Redesigning a nanobody against TusD

The target is the sulfurtransferase complex subunit TusD from an uncultured Pseudoteredinibacter species: MNYLINVTAPPSSQTSLSALRFCQALLKKGHNISRVFFYGDGVYNANSLLSPPTDENNMEQLWRDFGGNEQVELVVCIAAAVRRGLLNEEEAKRYNKPASNIQAPFIVSGLGQMIEGAVLADRSLTFS

The starting binder is a 121-residue nanobody: QVQLVESGGGLVQAGGSLRLSCAASGRLSDLDLVGWFRQAPGKEREFVAVVSWKGDDTDYAHSVKGRFTISRDNAKNTVYLQMNSLKPEDTAVYYCAVLKPGWFTRYKLYWGQGTQVTVSS

Structure prediction before any mutation:
Amino acid sequence: MNYLINVTAPPSSQTSLSALRFCQALLKKGHNISRVFFYGDGVYNANSLLSPPTDENNMEQLWRDFGGNEQVELVVCIAAAVRRGLLNEEEAKRYNKPASNIQAPFIVSGLGQMIEGAVLADRSLTFS
Amino acid sequence: QVQLVESGGGLVQAGGSLRLSCAASGRLSDLDLVGWFRQAPGKEREFVAVVSWKGDDTDYAHSVKGRFTISRDNAKNTVYLQMNSLKPEDTAVYYCAVLKPGWFTRYKLYWGQGTQVTVSS
């Protein structure tokens, strides 16, 4: 089955890790994930500046490795990200900001990709 | 369950305007998405516009950006699509959609019956 996964849980929530483990299990069982969409507070999972204590997971690192290793698109909602101070290089330039904190392989797109993806997917799940 | 009723479609000349309404039954939550899709004859349904029910996030298809505006009225449980500068290629059946996230459950996707928009040249 083809899945769209939405993450609205922030990196500080155990739900973000649960979402990642669920995605890994889906792929291990032979399902497909077209993309993981980060919306609401979930956009913080894409923050390249996350620096948790060494005994805690760095969720940006875990999601980034997952997307690269499994070749799953990691999409960050641009409006939710910008509102929360999360910018890639293009958006940092657009808003005349001195730095960016979203990096590859995370890409930015709008809510249209989320709802369109839900229409096209066999299953859509949200982790909050 | 959510039921959706679209209204406001009709025949309009190119360059004209229409305002579509989508009245939702049932409760909508902040993370619900409400949007518009359209389907022209012989084509696949395509995304037009979406708004979060909280109301602070919107998105538009490239072909309608700058011409269409989505908005919502929480008190009336209704979403609007203001369509300006209409073109013949905007002719389609317009469908309202609600995407409801669940608590560790699958999304629920609800559709209206559609409203016809016809733009004459």

The site includes a target helix carrying Leu111, Met114, Ile115 and Val119, with Tyr39 and Arg83 nearby, and a strand running from Ser124 to Phe127. The binder's CDR1 and framework meet the helix, CDR2 reaches Tyr39 and Arg83, and CDR3 lies along the strand.

All structures and binding outcomes here are computed predictions, not measurements. Numbering runs sequentially along each chain and follows no antibody scheme. Each variant is compared with the parent sequence, the best design so far, and its changes are dropped unless it becomes the new parent. Changed residues are always the binder's, and the residues they touch are the target's.

Q: Do Gly35 to Glu, Asp56 to Gly and Tyr107 to His weaken or strengthen binding? Gly35 grazes Ile115, Asp56 contacts Arg83, and Tyr107 shares a backbone hydrogen bond with Ser124.

A: They greatly weaken predicted binding, and no reliable complex emerges. A charge beside the target's hydrophobic Ile115 is one possible cause.

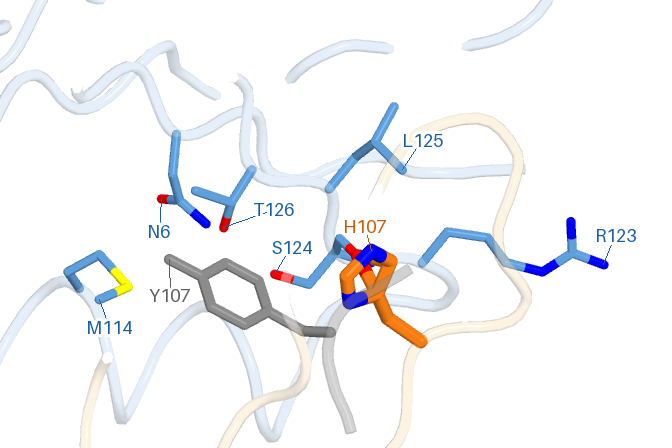
Tyr107 to His near target Met114, Ser124 and Thr126, with the old side chain gray, the new one orange and target residues blue. The close-ups each come from a single predicted structure, whose polar contacts are dashed; only those that persist from model to model count as bonds in the text.

Q: Do Gly35 to Leu, Val50 to Tyr and Asp57 to Thr strengthen binding? Gly35 borders Ile115, Val50 rests on Leu111 and Ile115, and Asp57 forms a salt bridge with Arg83.

A: No, predicted binding gets far weaker, with no dependable placement. Crowding at the helix or loss of the salt bridge could be responsible.

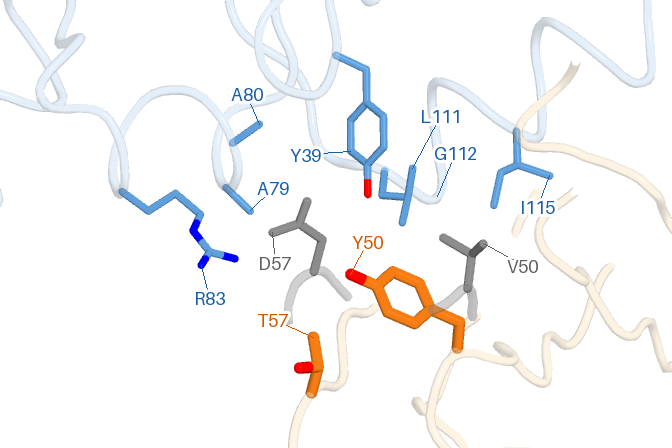
Val50 to Tyr and Asp57 to Thr near target Tyr39, Arg83, Leu111 and Ile115.

Q: Would Gly55 to Asp, Gly102 to Glu and Thr105 to Arg be worth keeping? Gly55 has no lasting contact, Gly102 brushes Thr126, and Thr105 skims Leu125 and Thr126.

A: Yes, predicted binding improves, and this becomes the parent sequence. Arg105 makes a backbone hydrogen bond with Thr126 and leans on Phe127, while Asp55 only grazes the target and Glu102 stays clear. Binder Ser52 gains a hydrogen bond to target Tyr39, though binder Leu33 and Asp56 lose some contacts. Longer strand pairing may explain the gain, but no change is tested alone.

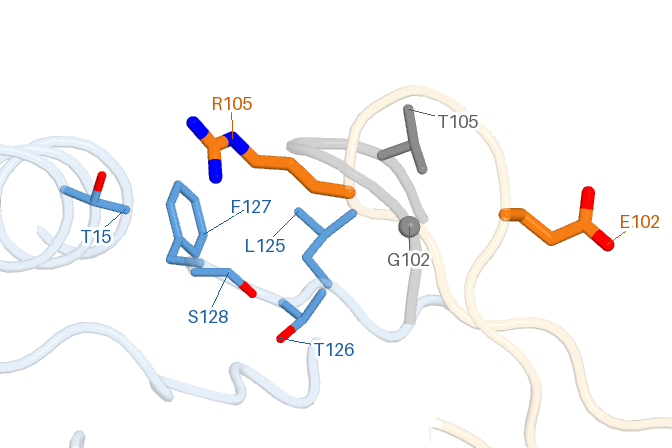
Thr105 to Arg and Gly102 to Glu near target Leu125, Thr126 and Phe127.

Q: What do Leu33 to Asp, Arg105 to Lys and Arg106 to Pro do to affinity? Leu33 sits against Leu111 and Met114, Arg105 pairs with Thr126, and Arg106 touches Arg123 and Leu125.

A: They sharply lower predicted affinity, leaving the binding mode uncertain. Aspartate probably suits the hydrophobic patch poorly, and proline may distort the strand pairing.

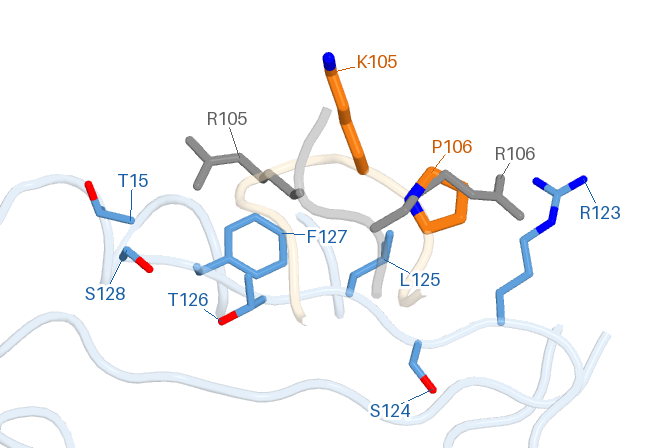
Arg105 to Lys and Arg106 to Pro, overlaid on the parent's pose, along target Arg123 to Phe127.

Q: Do Val50 to Tyr, Phe104 to Arg and Tyr107 to Phe weaken or strengthen binding? Val50 meets Leu111 and Ile115, Phe104 brushes Leu125, and Tyr107 touches Asn6, Met114, Ser124 and Thr126.

A: They weaken modelled binding severely, and the contacts cannot be trusted. Both variants with Tyr50 fare badly, which suggests limited room there without proving it.

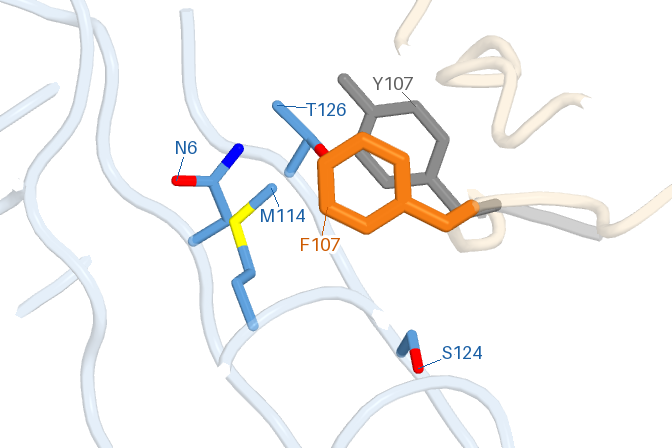
Tyr107 to Phe among target Asn6, Met114, Ser124 and Thr126.

Q: Do Asp55 to Ser, Arg105 to Gly and Leu109 to Val strengthen binding? Asp55 skims Tyr39 and Arg83, Arg105 engages Thr126 and Phe127, and Leu109 rests on Val119.

A: No, computed binding is much weaker, with no convincing pose. Glycine removes the side chain that meets Phe127 and may also loosen the loop.

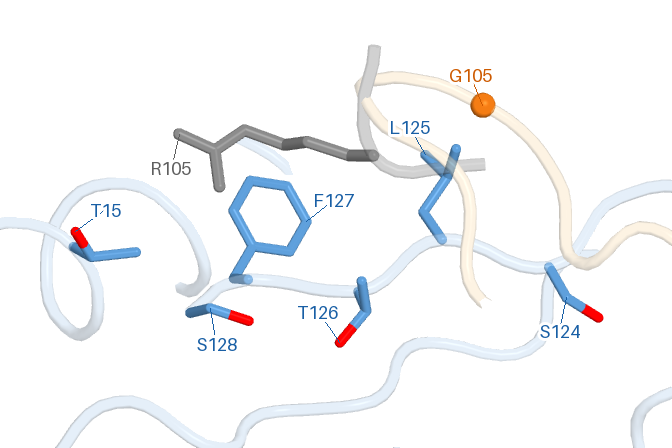
Arg105 to Gly, overlaid on the parent's pose, near target Thr126 and Phe127.

Q: Would Arg106 to Leu be worth keeping? Arg106 lies against Leu125 and the likewise positive Arg123.

A: Not especially; predicted binding barely changes. Leu106 keeps the Leu125 contact, while binder Tyr107 loses touch with target Asn6. Any relief from charge repulsion may be offset by lost packing.

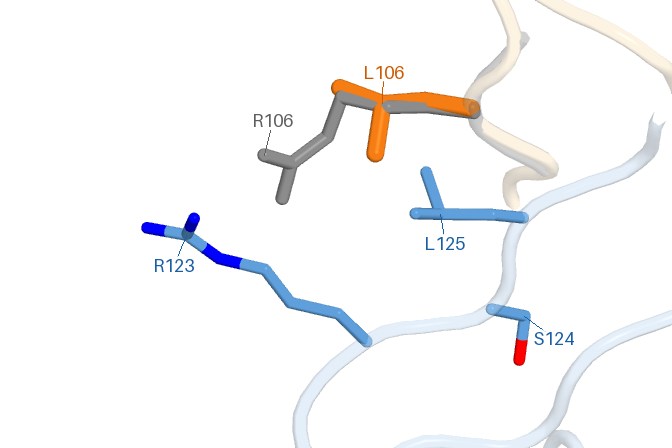
Arg106 to Leu beside target Arg123, Ser124 and Leu125.

Q: What do Leu33 to Glu, Ser52 to Ala and Asp57 to Gln do to affinity? Leu33 contacts Leu111 and Met114, Ser52 hydrogen bonds to Tyr39, and Asp57 pairs its charge with Arg83.

A: Expected affinity drops steeply, and the binder has no clear placement. The variant puts a charge at a hydrophobic contact and removes polar interactions, any of which could matter.

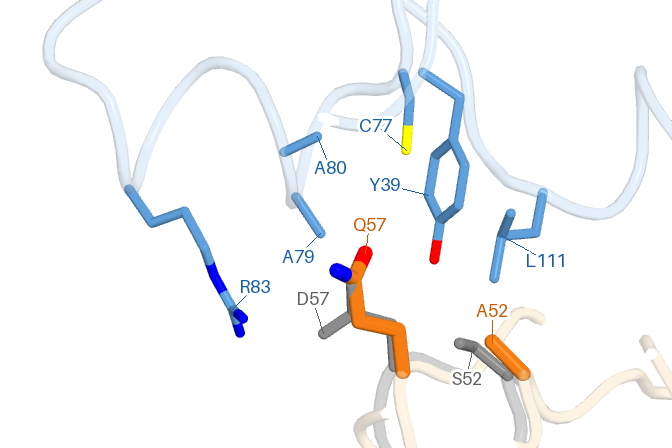
Asp57 to Gln and Ser52 to Ala near target Tyr39, Ala79 and Arg83.

Q: Do Val50 to Ile, Arg106 to Asn and Tyr107 to Thr weaken or strengthen binding? Val50 touches Leu111 and Ile115, Arg106 meets Arg123 and Leu125, and Tyr107 spans Asn6, Met114, Ser124 and Thr126.

A: They weaken predicted binding. Ile50 keeps the same partners, but Asn106 only brushes the strand, and Thr107 adds hydrogen bonds to Ser124 while losing its other neighbors. Binder Arg105 also leaves target Phe127. The extra bonds apparently do not repay the lost packing.

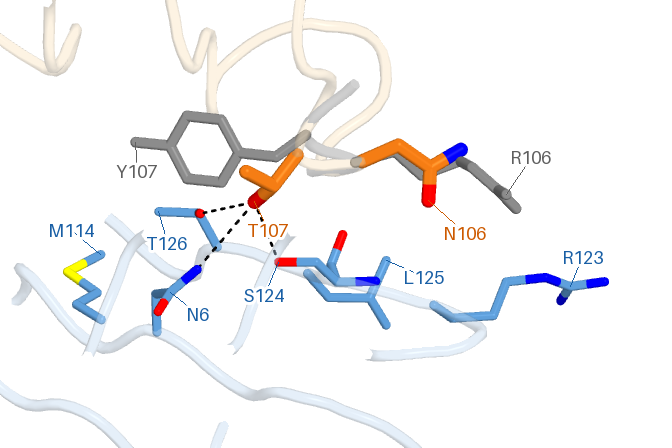
Tyr107 to Thr and Arg106 to Asn along target Arg123 to Thr126.

Q: Do Asp59 to Ser, Tyr107 to Phe and Leu109 to Glu strengthen binding? Asp59 hydrogen bonds to the backbone of Leu111 and Gly112, Tyr107 pairs with Ser124, and Leu109 touches Val119.

A: No, modelled binding is far weaker, without a credible complex. Aspartate suits the exposed backbone amides at the start of a helix, so losing it may be costly, as may a charge beside Val119.

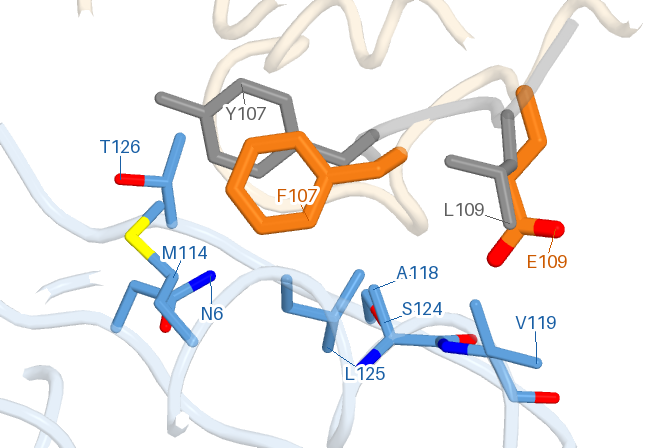
Tyr107 to Phe and Leu109 to Glu, overlaid on the parent's pose, near target Met114, Val119 and Ser124.

Q: Would Tyr107 to Leu be worth keeping? Tyr107 pairs with the Ser124 backbone and contacts Asn6, Met114 and Thr126.

A: Yes, predicted binding improves greatly, and this becomes the parent sequence. Leu107 retains the backbone bond and lies against Ser124, Leu125 and Thr126, giving up Asn6 and Met114. A medium aliphatic side chain seems to fit the strand better than a ring.

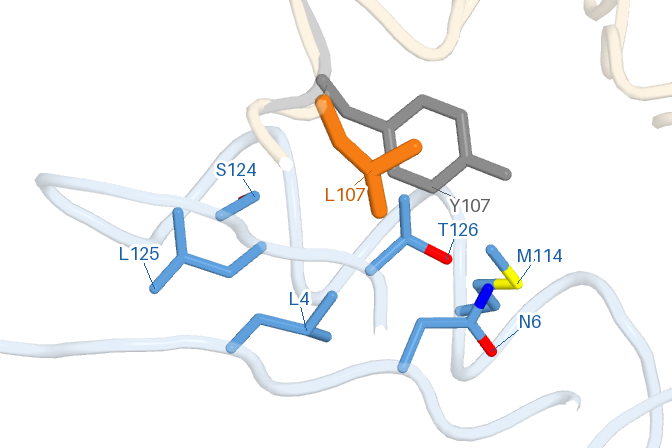
Tyr107 to Leu near target Asn6, Met114 and Ser124 to Thr126.

Q: What do Asp32 to Leu, Pro101 to Arg and Arg106 to Leu do to affinity? Asp32 has no stable contact, Pro101 grazes Thr126, and Arg106 now only skims Ser124 and Leu125.

A: They raise predicted affinity, and all three enter the parent sequence. Leu32 lightly touches Asn6, Met114 and Thr126, Arg101 rests on Thr126, and Leu106 meets Leu125. Binder Asp55 gains a hydrogen bond to target Tyr39, and binder Leu33 regains target Ile115 as binder Leu99 loses some helix contact. Closer packing along the strand plausibly helps, though the credit cannot be divided.

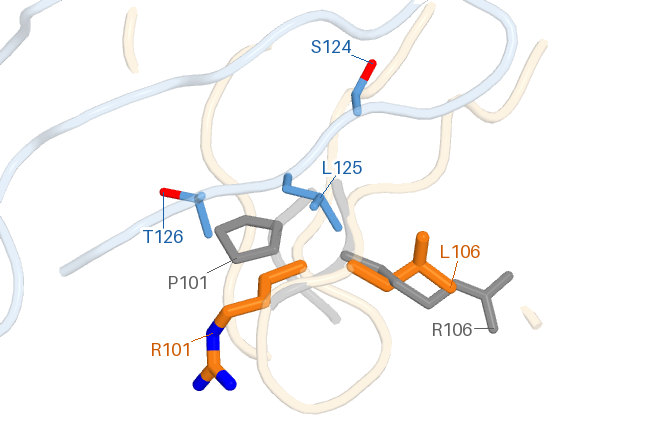
Arg106 to Leu and Pro101 to Arg beside target Ser124, Leu125 and Thr126.

Q: Do Leu33 to Val, Leu99 to Pro and Leu106 to Ile weaken or strengthen binding? Leu33 covers Leu111, Met114 and Ile115, Leu99 touches Ala118, and Leu106 meets Leu125.

A: They weaken computed binding. Val33 keeps the same partners, Pro99 shifts to Ile115, and Ile106 only grazes the strand. Binder Asp55 also loses its bond to target Tyr39. Shape seems to matter even among nonpolar residues.

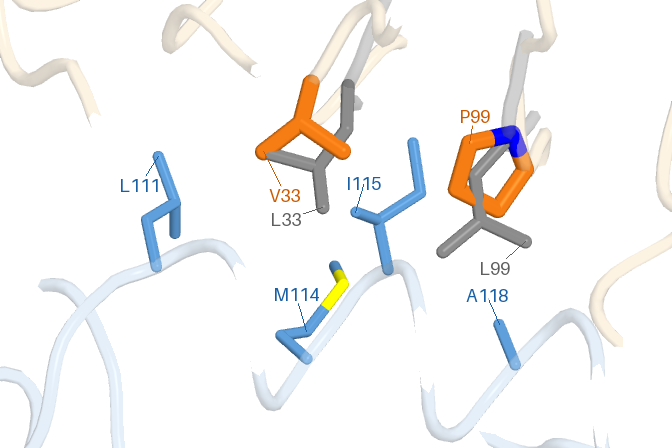
Leu33 to Val and Leu99 to Pro against target Leu111, Met114, Ile115 and Ala118.

Q: Does Leu33 to Lys strengthen binding? Leu33 nestles among Leu111, Met114 and Ile115.

A: No, predicted binding gets far weaker, and no trustworthy pose remains. This lone change, consistent with the Asp33 and Glu33 variants, suggests that the patch tolerates neither sign of charge.

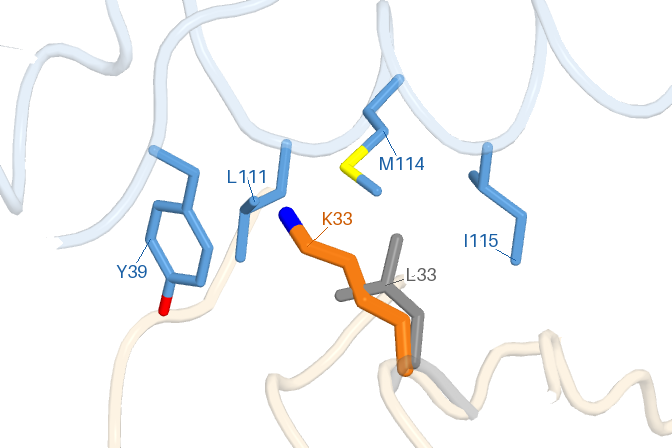
Leu33 to Lys, overlaid on the parent's pose, near target Leu111, Met114 and Ile115.

Q: Would Asp55 to Val, Leu99 to Val and Arg105 to Val be worth keeping? Asp55 hydrogen bonds to Tyr39, Leu99 contacts Ala118, and Arg105 engages Thr126 and Phe127.

A: No, predicted binding declines. Val105 preserves the backbone bond and the Phe127 contact, and Val99 moves to Ile115. Val55 cannot hydrogen bond through its side chain, and binder Leu106 loses target Leu125, either of which may contribute.

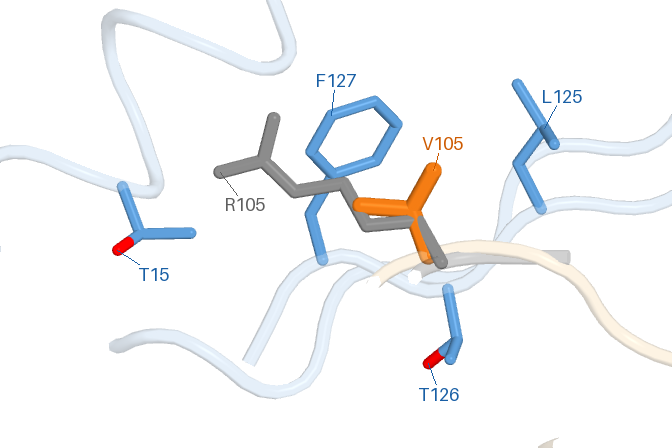
Arg105 to Val near target Leu125, Thr126 and Phe127.

Q: What do Leu32 to Ile, Gly35 to Met and Leu106 to Phe do to affinity? Leu32 brushes Asn6, Met114 and Thr126, Gly35 borders Ile115, and Leu106 rests on Leu125.

A: They lower expected affinity. Ile32 stays peripheral, Met35 presses on Ile115, and Phe106 reaches Arg123 and Leu125, yet binder Phe47, Asp59 and Trp111 each lose helix contact. Bulk at position 35 may prop the surfaces apart, which would also fit the Glu35 and Leu35 variants.

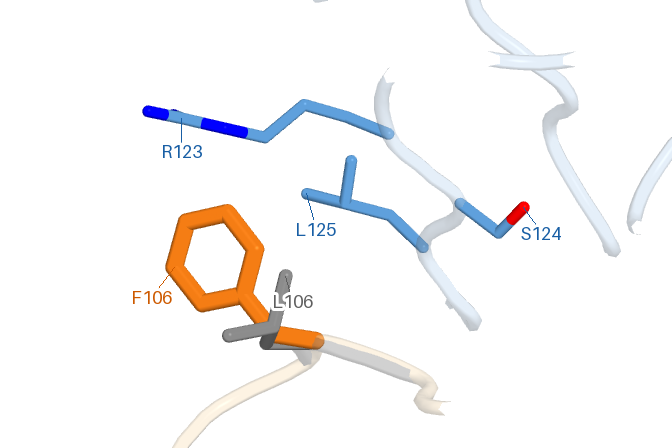
Leu106 to Phe beside target Arg123, Ser124 and Leu125.

Q: Does Leu109 to His weaken or strengthen binding? Leu109 lies against Val119.

A: Neither; predicted binding is about steady, and the parent sequence stays. His109 keeps the Val119 contact, and binder Phe37 picks up target Glu116. Histidine appears able to cover the same surface.

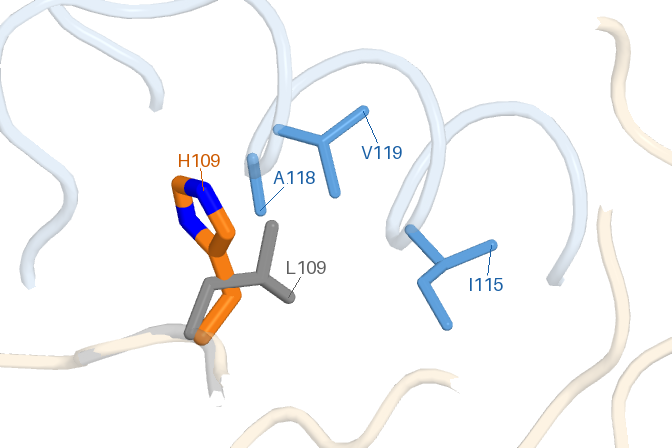
Leu109 to His near target Ile115, Ala118 and Val119.

The best design carries Asp32 to Leu, Gly55 to Asp, Pro101 to Arg, Gly102 to Glu, Thr105 to Arg, Arg106 to Leu and Tyr107 to Leu. It is predicted to bind far better than the start, with a confidently modelled interface.

Its sequence is: QVQLVESGGGLVQAGGSLRLSCAASGRLSDLLLVGWFRQAPGKEREFVAVVSWKDDDTDYAHSVKGRFTISRDNAKNTVYLQMNSLKPEDTAVYYCAVLKREWFRLLKLYWGQGTQVTVSS

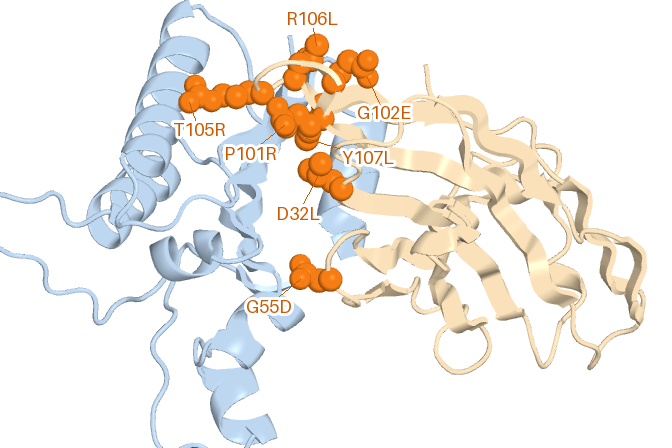
The final complex, with the target pale blue, the binder pale orange and side chains that differ from the start as orange spheres.

The predictions favor a binder that covers the target helix with a close-fitting hydrophobic surface, here Leu33, Phe37, Phe47, Val50, Leu99, Leu109 and Trp111. They disfavor charge at binder position 33, while position 109 accepts histidine. Larger residues at 35 and 50 also look unfavorable, although these appear only alongside other changes.

In CDR2, the favored designs keep small polar and acidic side chains: binder Ser52, Asp55 and Asp57 around target Tyr39, Asp57 opposite target Arg83, and Asp59 at the backbone of target Leu111 and Gly112.

Along the target strand, the predictions favor backbone pairing from binder positions 105 and 107, supported by side-chain packing from Arg101, Arg105, Leu106 and Leu107. Leucine at 107 is the only gain traced to a single change. Proline or glycine within the paired stretch, and trading its packing for small polar side chains, look best avoided.